Client: What catches my eye on this target, the CARD domain-containing protein from Bursaphelenchus, is a proline set within a helix, right in the binding site. Here are the two chains.
Target: MNITEHSAEIPLNPSRQQLEHEKSLNMERVRKQLTDVNIRDLVPTLVARQVLRTYEMSTVYSKTDPDGQLDKLIELLRTRNHWLGPLIDALIRSGQTTVAENLLRHTQSEM
Starting binder: MSAAEERLARAREYRRRIRRLEGSLDAELERFHGEQLEEVLAEFERAIRGPAAEYERANRRIRAVLDAVEEIVAYHRRQNQ

Here is the predicted structure of the unmutated complex.
């Protein structure tokens, strides 16, 4: 039997640093897709779907500029296990269907 | 009924739903969502006599916020039982 930790037939465990890098690149793509979206329009649905708690909603709304609101939202989403579906729902409800479609194409390709 | 009359009736429905929500949220949620609901309602009412595209955008915005706030209220009521 030919068992090695480096066998191409057995998936390798990616390093923690590599996984964090790939997560950062994914969230950077998400941020770019949301640049022109009014973040305030997304927040009520994200709260309704329990992606954001009340305290977290306050930290997003307290940012006085759109880029600050976007940065805070992205920071919060990085800490969630299941953020994509609720974000897509919020975008569709607010009429941002093109942005939602682009996010689905790019994010779901992350098998 | 004309398009304008239908749009005005919808504005009255939205006002009733918003009024029904008063006092149903904690103070922090009411502060932020109350201001947001006032903003999107004002935009919707301004769009009543405007082009269809502007009306449809304003209508989508107020529906999104109002539906979400109603869902938040329903969730809080379940948590308080």
């Amino acid at each position: 039997m030919n068992i090695t930790e480096h066998s191409a037939e057995i998936p390798l465990n990616p390093s923690r640093q590599q996984l964090e890098h790939e997560k950062s690149l994914n969230m950077e793509r998400v941020r770019k897709q949301l640049t022109d979206v009014n973040i305030r329009d997304l927040v009520p649905t994200l709260v309704a779907r329990q992606v954001l708690r009340t305290y977290e909603m306050s930290t997003v709304y307290s940012k006085t500029d759109p880029d600050g609101q976007l940065d805070k939202l992205i920071e919060l989403l990085r800490t969630r296990n299941h953020w994509l579906g609720p974000l897509i729902d919020a975008l569709i409800r607010s009429g941002q269907t093109t942005v939602a479609e682009n996010l689905l194409r790019h994010t779901q390709s992350e098998m | 009924m004309s398009a304008a009359e239908e749009r005005l009736a919808r504005a009255r429905e939205y006002r009733r739903r918003i009024r029904r929500l008063e006092g149903s949220l904690d103070a922090e949620l009411e502060r932020f969502h109350g201001e947001q609901l006032e903003e999107v309602l004002a935009e919707f009412e301004r769009a009543i006599r405007g082009p269809a595209a502007e009306y449809e955008r304003a209508n989508r915005r107020i529906r999104a916020v109002l539906d979400a706030v109603e869902e938040i209220v329903a969730y809080h009521r379940r948590q308080n039982q």
What does the binder do around that proline?

Consultant: It is the target's P44, and the binder's H33, Q36, V65 and A68 all lie against it. Around it, the binder's F32 meets the target's M57, S58 and Y61, while E39 and R61 pair with the target's R40 and D41. All structures and binding outcomes here are computed from predicted interfaces; none has been measured.

Client: Start with helix 3 of the binder. Does V65->I bring about stronger binding than the starting design?

Consultant: Yes, stronger binding is predicted, so this mutant becomes the incumbent. V65 rests against the target's P44, and I65 does the same. The binder's R61 also gains contact with the target's D41. The slightly larger isoleucine probably covers more of the proline.

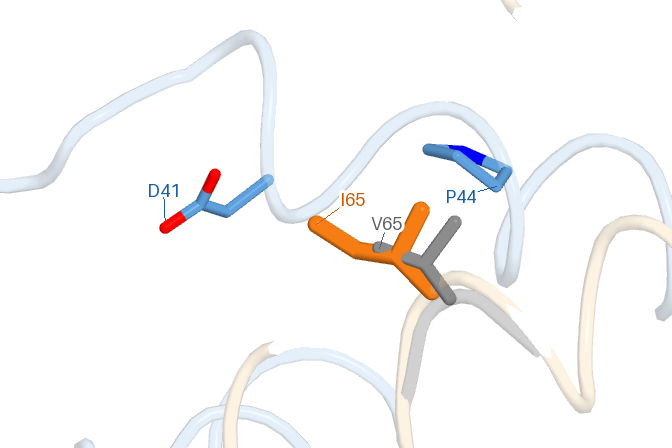
V65->I beside the target's D41 and P44, with the old side chain in gray, the new one in orange and the target's residues in blue. The close-ups each come from a single predicted structure, whose polar contacts are dashed; only those that persist from model to model count as bonds in the text.

Client: Does I48->V/N80->Q, one substitution in helix 2 and one in helix 3, improve predicted binding to the target?

Consultant: Yes, and the pair is carried forward. Neither position holds a steady contact with the target, before or after, so the contacts don't explain the predicted gain. Nor can it be assigned to one substitution.

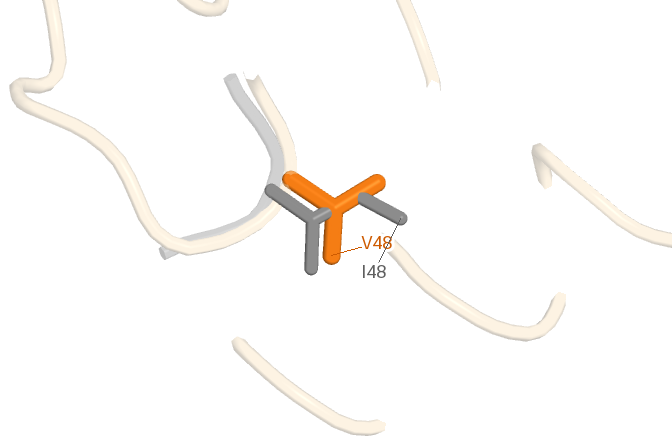
I48->V, with no target residue close enough to be drawn.

Client: Is Q36->I/E71->D a gain-of-affinity double substitution?

Consultant: No, affinity is predicted to fall sharply, and the incumbent stays. Q36 hydrogen-bonds to the backbone of the target's R40 and to the side of Y61, and also touches P44. I36 keeps only contact with R40. E71 has salt bridges with the target's R49 and R93, whereas the shorter D71 just grazes A48. Lost polar and charged contacts are the likely reason, though the two changes can't be separated.

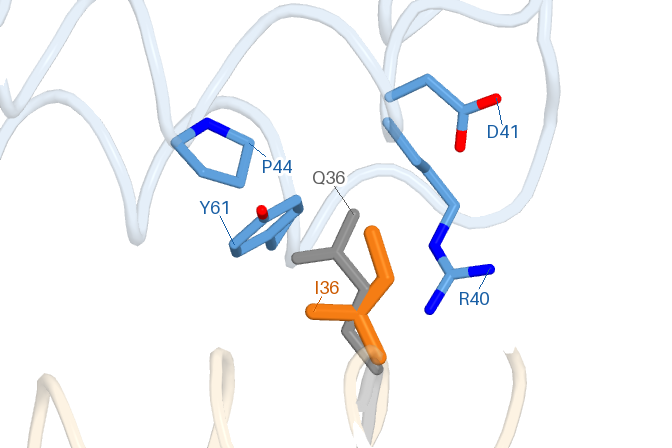
Q36->I near the target's R40, D41, P44 and Y61.

Client: I would be grateful to learn whether the Q36->L mutant, with nothing else changed, is expected to keep, gain or lose binding.

Consultant: It is likely to lose binding, by a large margin, so the incumbent is unchanged. L36 still lies against the target's R40 and P44, but both of glutamine's hydrogen bonds are gone, and the neighbouring H33 loses its packing against Y61. A leucine can't replace those polar contacts, which probably matters here.

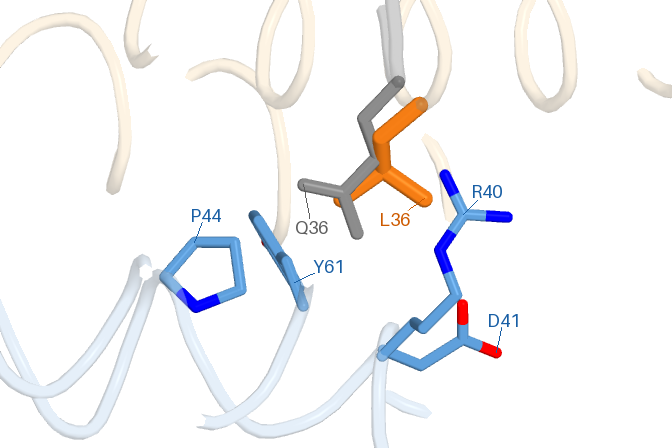
Q36->L near the target's R40, D41, P44 and Y61.

Client: Can you tell me whether G23->L, in a binder loop, improves or worsens predicted binding?

Consultant: It worsens it greatly, and the incumbent stands. Neither G23 nor L23 touches the target. The losses are further along, in helix 2: E28 drops its hydrogen bond to the target's S58, and L29 leaves T54 and M57. A bulky side chain in place of glycine may disturb how that helix is held.

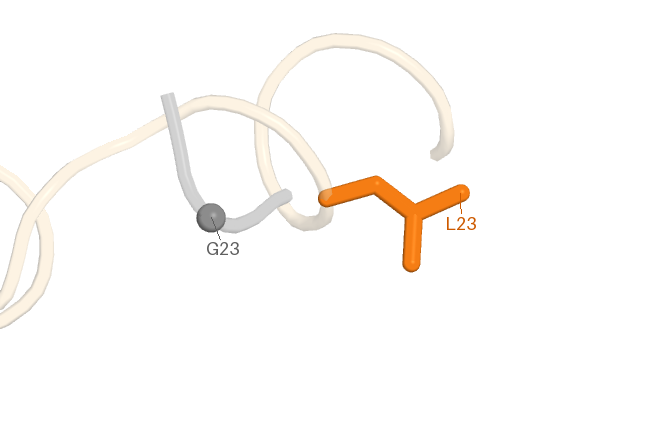
G23->L in the binder's loop, with no target residue close enough to be drawn.

Client: Does F32->M/A68->N leave predicted binding unchanged?

Consultant: No, binding is predicted to go down a long way; the incumbent remains. F32 lies against the target's M57, S58 and Y61, and A68 fits against P44 and T45. For the mutant, the model settles on no reliable pose, so its new contacts can't be read. Losing the aromatic ring and placing a larger polar group at 68 are both plausible causes.

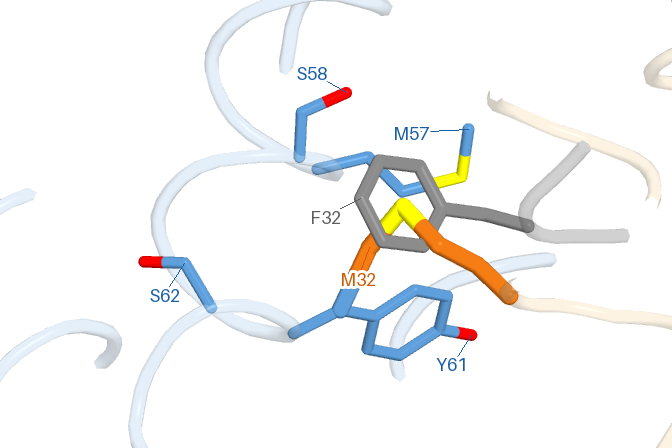
F32->M near the target's M57, S58, Y61 and S62.

Client: Back to position 36: does Q36->V/V69->I bring about stronger binding than the incumbent's?

Consultant: No, much weaker binding is predicted, and the incumbent holds. V36 only brushes the target's Y61, in place of glutamine's hydrogen bonds and its contact with P44. Residue 69 has just a marginal touch on P44 either way. The small nonpolar valine probably leaves too little at 36, but the mutant doesn't isolate it.

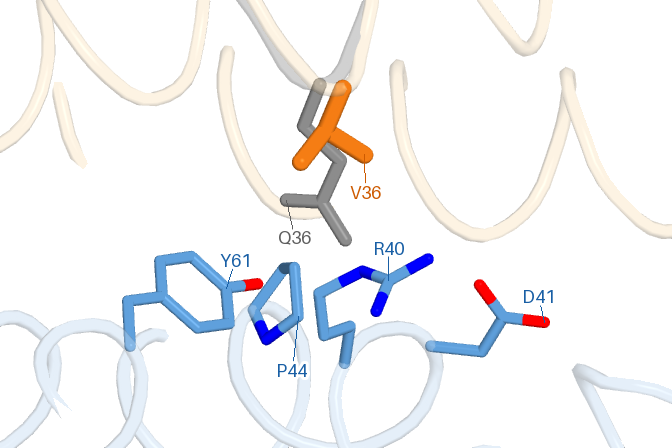
Q36->V near the target's R40, D41, P44 and Y61.

Client: Does A68->F/E71->W, both in helix 3, improve predicted binding?

Consultant: No, it makes it far worse, so nothing is carried forward. A68 sits against the target's P44 and T45, and E71 bridges to R49 and R93. The mutant's pose is too uncertain to interpret. Two large aromatics may not fit, and tryptophan can't supply the negative charge that faces those arginines.

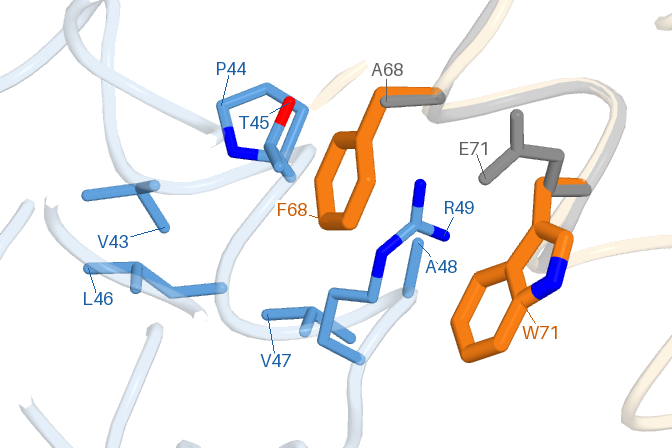
A68->F/E71->W laid onto the earlier design's pose, near target residues including P44, T45, A48 and R49.

Client: Is E28->F/I65->S a gain-of-affinity change?

Consultant: No, the prediction is a large loss of affinity, and the incumbent stays. E28 hydrogen-bonds to the target's S58, and I65 lies against D41 and P44. No trustworthy pose emerges for the mutant. Phenylalanine can't make glutamate's hydrogen bond, and serine offers P44 little nonpolar surface; either could contribute.

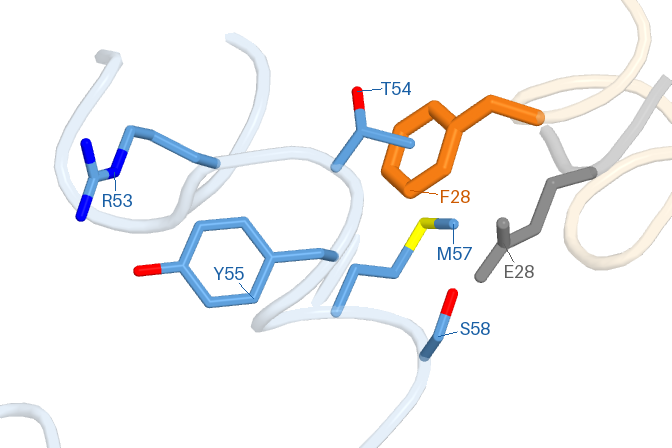
E28->F laid onto the earlier design's pose, near the target's R53, T54, Y55, M57 and S58.

Client: I would like to know whether the F32->T/Y75->L mutant is expected to keep, gain or lose binding.

Consultant: It is likely to lose binding heavily, leaving the incumbent in place. F32 covers the target's M57, S58 and Y61, while Y75 lies against Q50. Again, the predicted pose is not dependable. Both substitutions remove an aromatic ring, and threonine is much smaller than phenylalanine, so lost coverage is a reasonable guess.

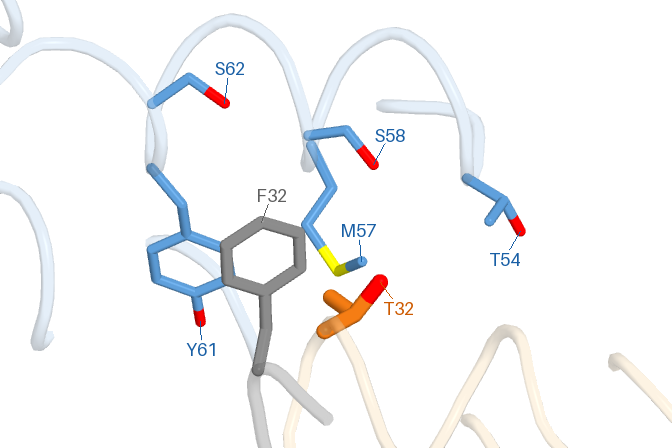
F32->T laid onto the earlier design's pose, near the target's T54, M57, S58, Y61 and S62.

Client: Does E28->L/I72->Y improve or worsen predicted binding?

Consultant: It worsens it severely, and the incumbent is kept. E28 bonds to the target's S58, and I72 fits against V47 and A48. The mutant has no pose firm enough to read. Leucine loses the polar contact, and tyrosine may be too large for I72's place, but the pair can't be split.

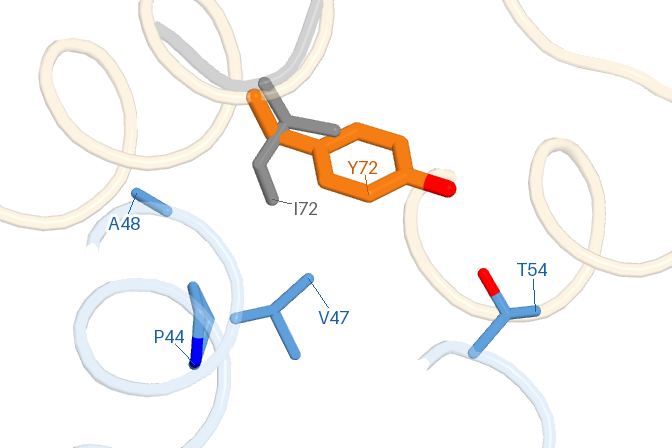
I72->Y laid onto the earlier design's pose, near the target's P44, V47, A48 and T54.

Client: Does H33->L/Q36->L, two substitutions in helix 2, leave predicted binding unchanged?

Consultant: No, binding is predicted to go up, and this mutant becomes the incumbent. H33 hydrogen-bonds to the target's Y61 and touches P44 and M57. L33 gives up the bond but keeps all three residues in contact. L36 has only light contact with R40, D41, P44 and Y61. Since Q36->L alone is predicted to be harmful, leucine at 36 seems to depend on its neighbour; two nonpolar side chains may suit each other better than leucine beside histidine. H33->L alone is untested.

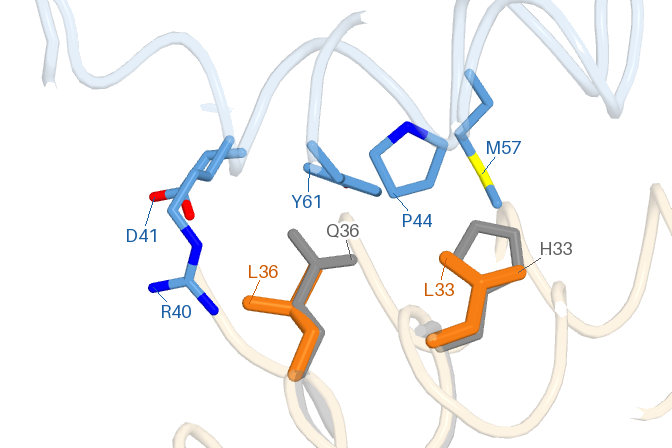
H33->L/Q36->L near the target's R40, D41, P44, M57 and Y61.

Client: Does R60->K/R61->L bring about stronger binding than the incumbent's?

Consultant: No, far weaker binding is predicted, so the incumbent stays. R60 lies against the target's S94, and R61 forms a salt bridge with D41. The mutant shifts to a different pose, where K60 has no steady contact and L61 meets the target's R105. Leucine can't pair with D41's charge, which may help explain the shift.

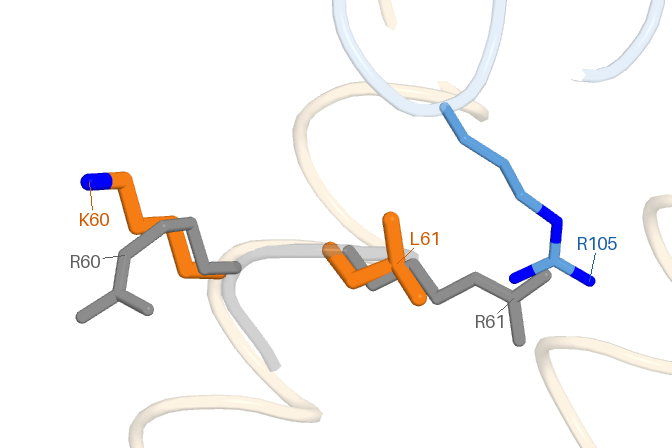
R60->K/R61->L with the old binder laid onto the new pose, near the target's R105.

Client: Does L29->F/I72->M improve predicted binding?

Consultant: No, it makes it much worse, and the incumbent is retained. Yet F29 still meets the target's T54 and M57, as L29 does, and M72 still meets P44, V47 and A48, as I72 does. The contacts don't explain this drop.

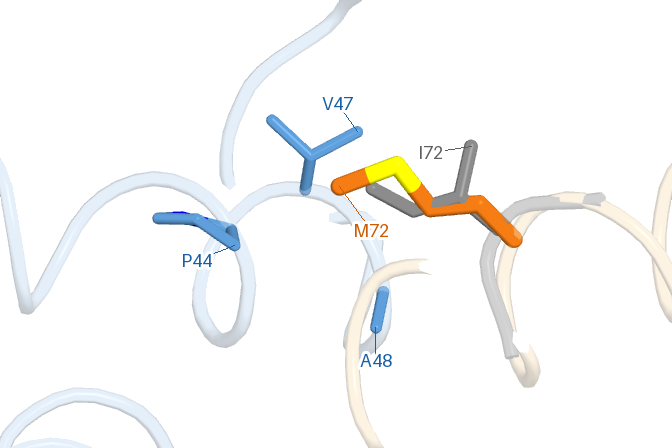
I72->M near the target's P44, V47 and A48.

Client: Is E39->Q a gain-of-affinity substitution?

Consultant: No, affinity is predicted to fall, though less drastically than in many of these mutants. The incumbent stays. E39 makes a salt bridge with the target's R40; Q39 manages a hydrogen bond. Losing the negative charge opposite an arginine is the likely cause.

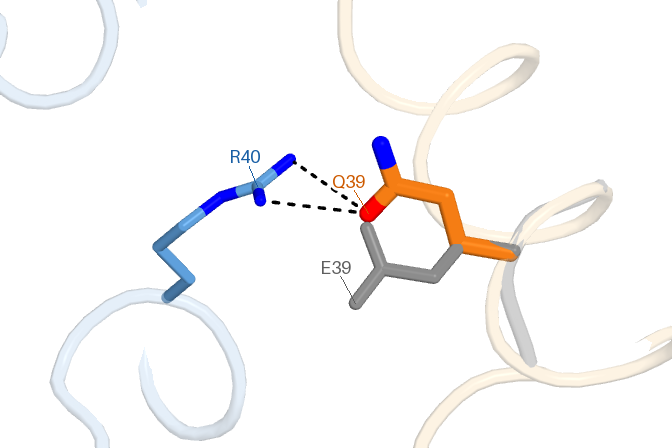
E39->Q beside the target's R40.

Client: Is the L8->E/H76->K mutant expected to keep, gain or lose binding?

Consultant: It is likely to keep it, at about the same level, so the incumbent isn't replaced. Residue 8, in helix 1, has no steady contact with the target in either form. H76 has none either, and K76 only just reaches T54. Such peripheral changes plausibly matter little.

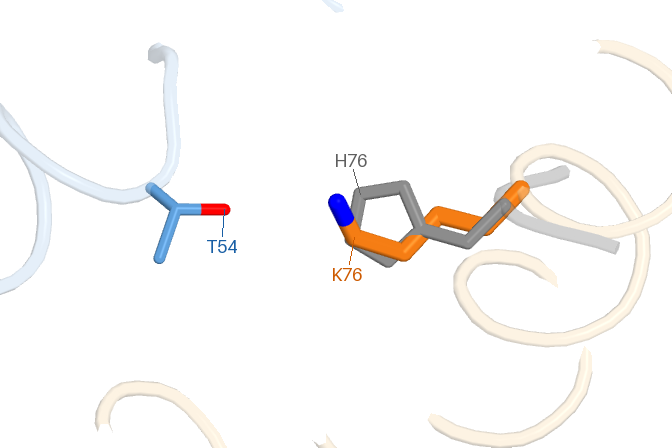
H76->K near the target's T54.

Client: Which design is best overall, then?

Consultant: The H33->L/Q36->L mutant, which also carries V65->I, I48->V and N80->Q. It is predicted to bind far better than the starting design.
Best binder: MSAAEERLARAREYRRRIRRLEGSLDAELERFLGELLEEVLAEFERAVRGPAAEYERANRRIRAILDAVEEIVAYHRRQQQ

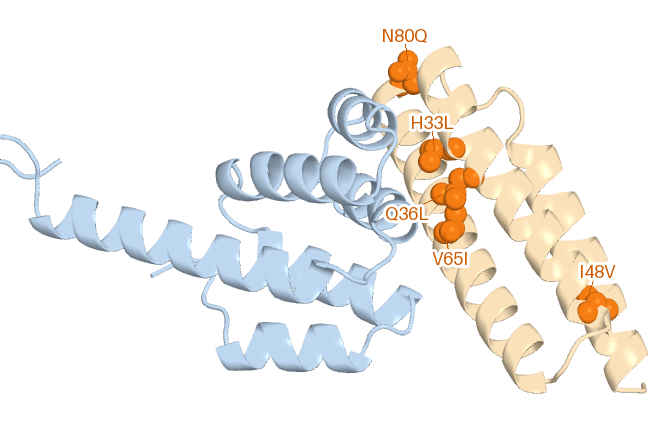
The whole complex, with the target in pale blue, the binder in pale orange and the side chains that differ from the start as orange spheres.

Client: So what does this target want from a binder?

Consultant: The predictions favor a nonpolar centre with charges around it. Against the target's P44, M57 and Y61, they favor L33 and L36 together, but not L36 beside H33. F32 looks best kept aromatic, and isoleucine beats valine at 65. A68 is probably best left small, and I72 unchanged; both were altered only alongside other residues, so that advice is tentative.

Around this centre, a negative charge at 39 suits the target's R40, the clearest of the charge lessons. E71 facing R93, R61 facing D41 and E28 bonding to S58 also look worth keeping, though their changes came in pairs. Avoid filling the loop at G23, even though it touches nothing. And don't rely on contacts alone: L29->F/I72->M keeps them and is still predicted to bind far worse.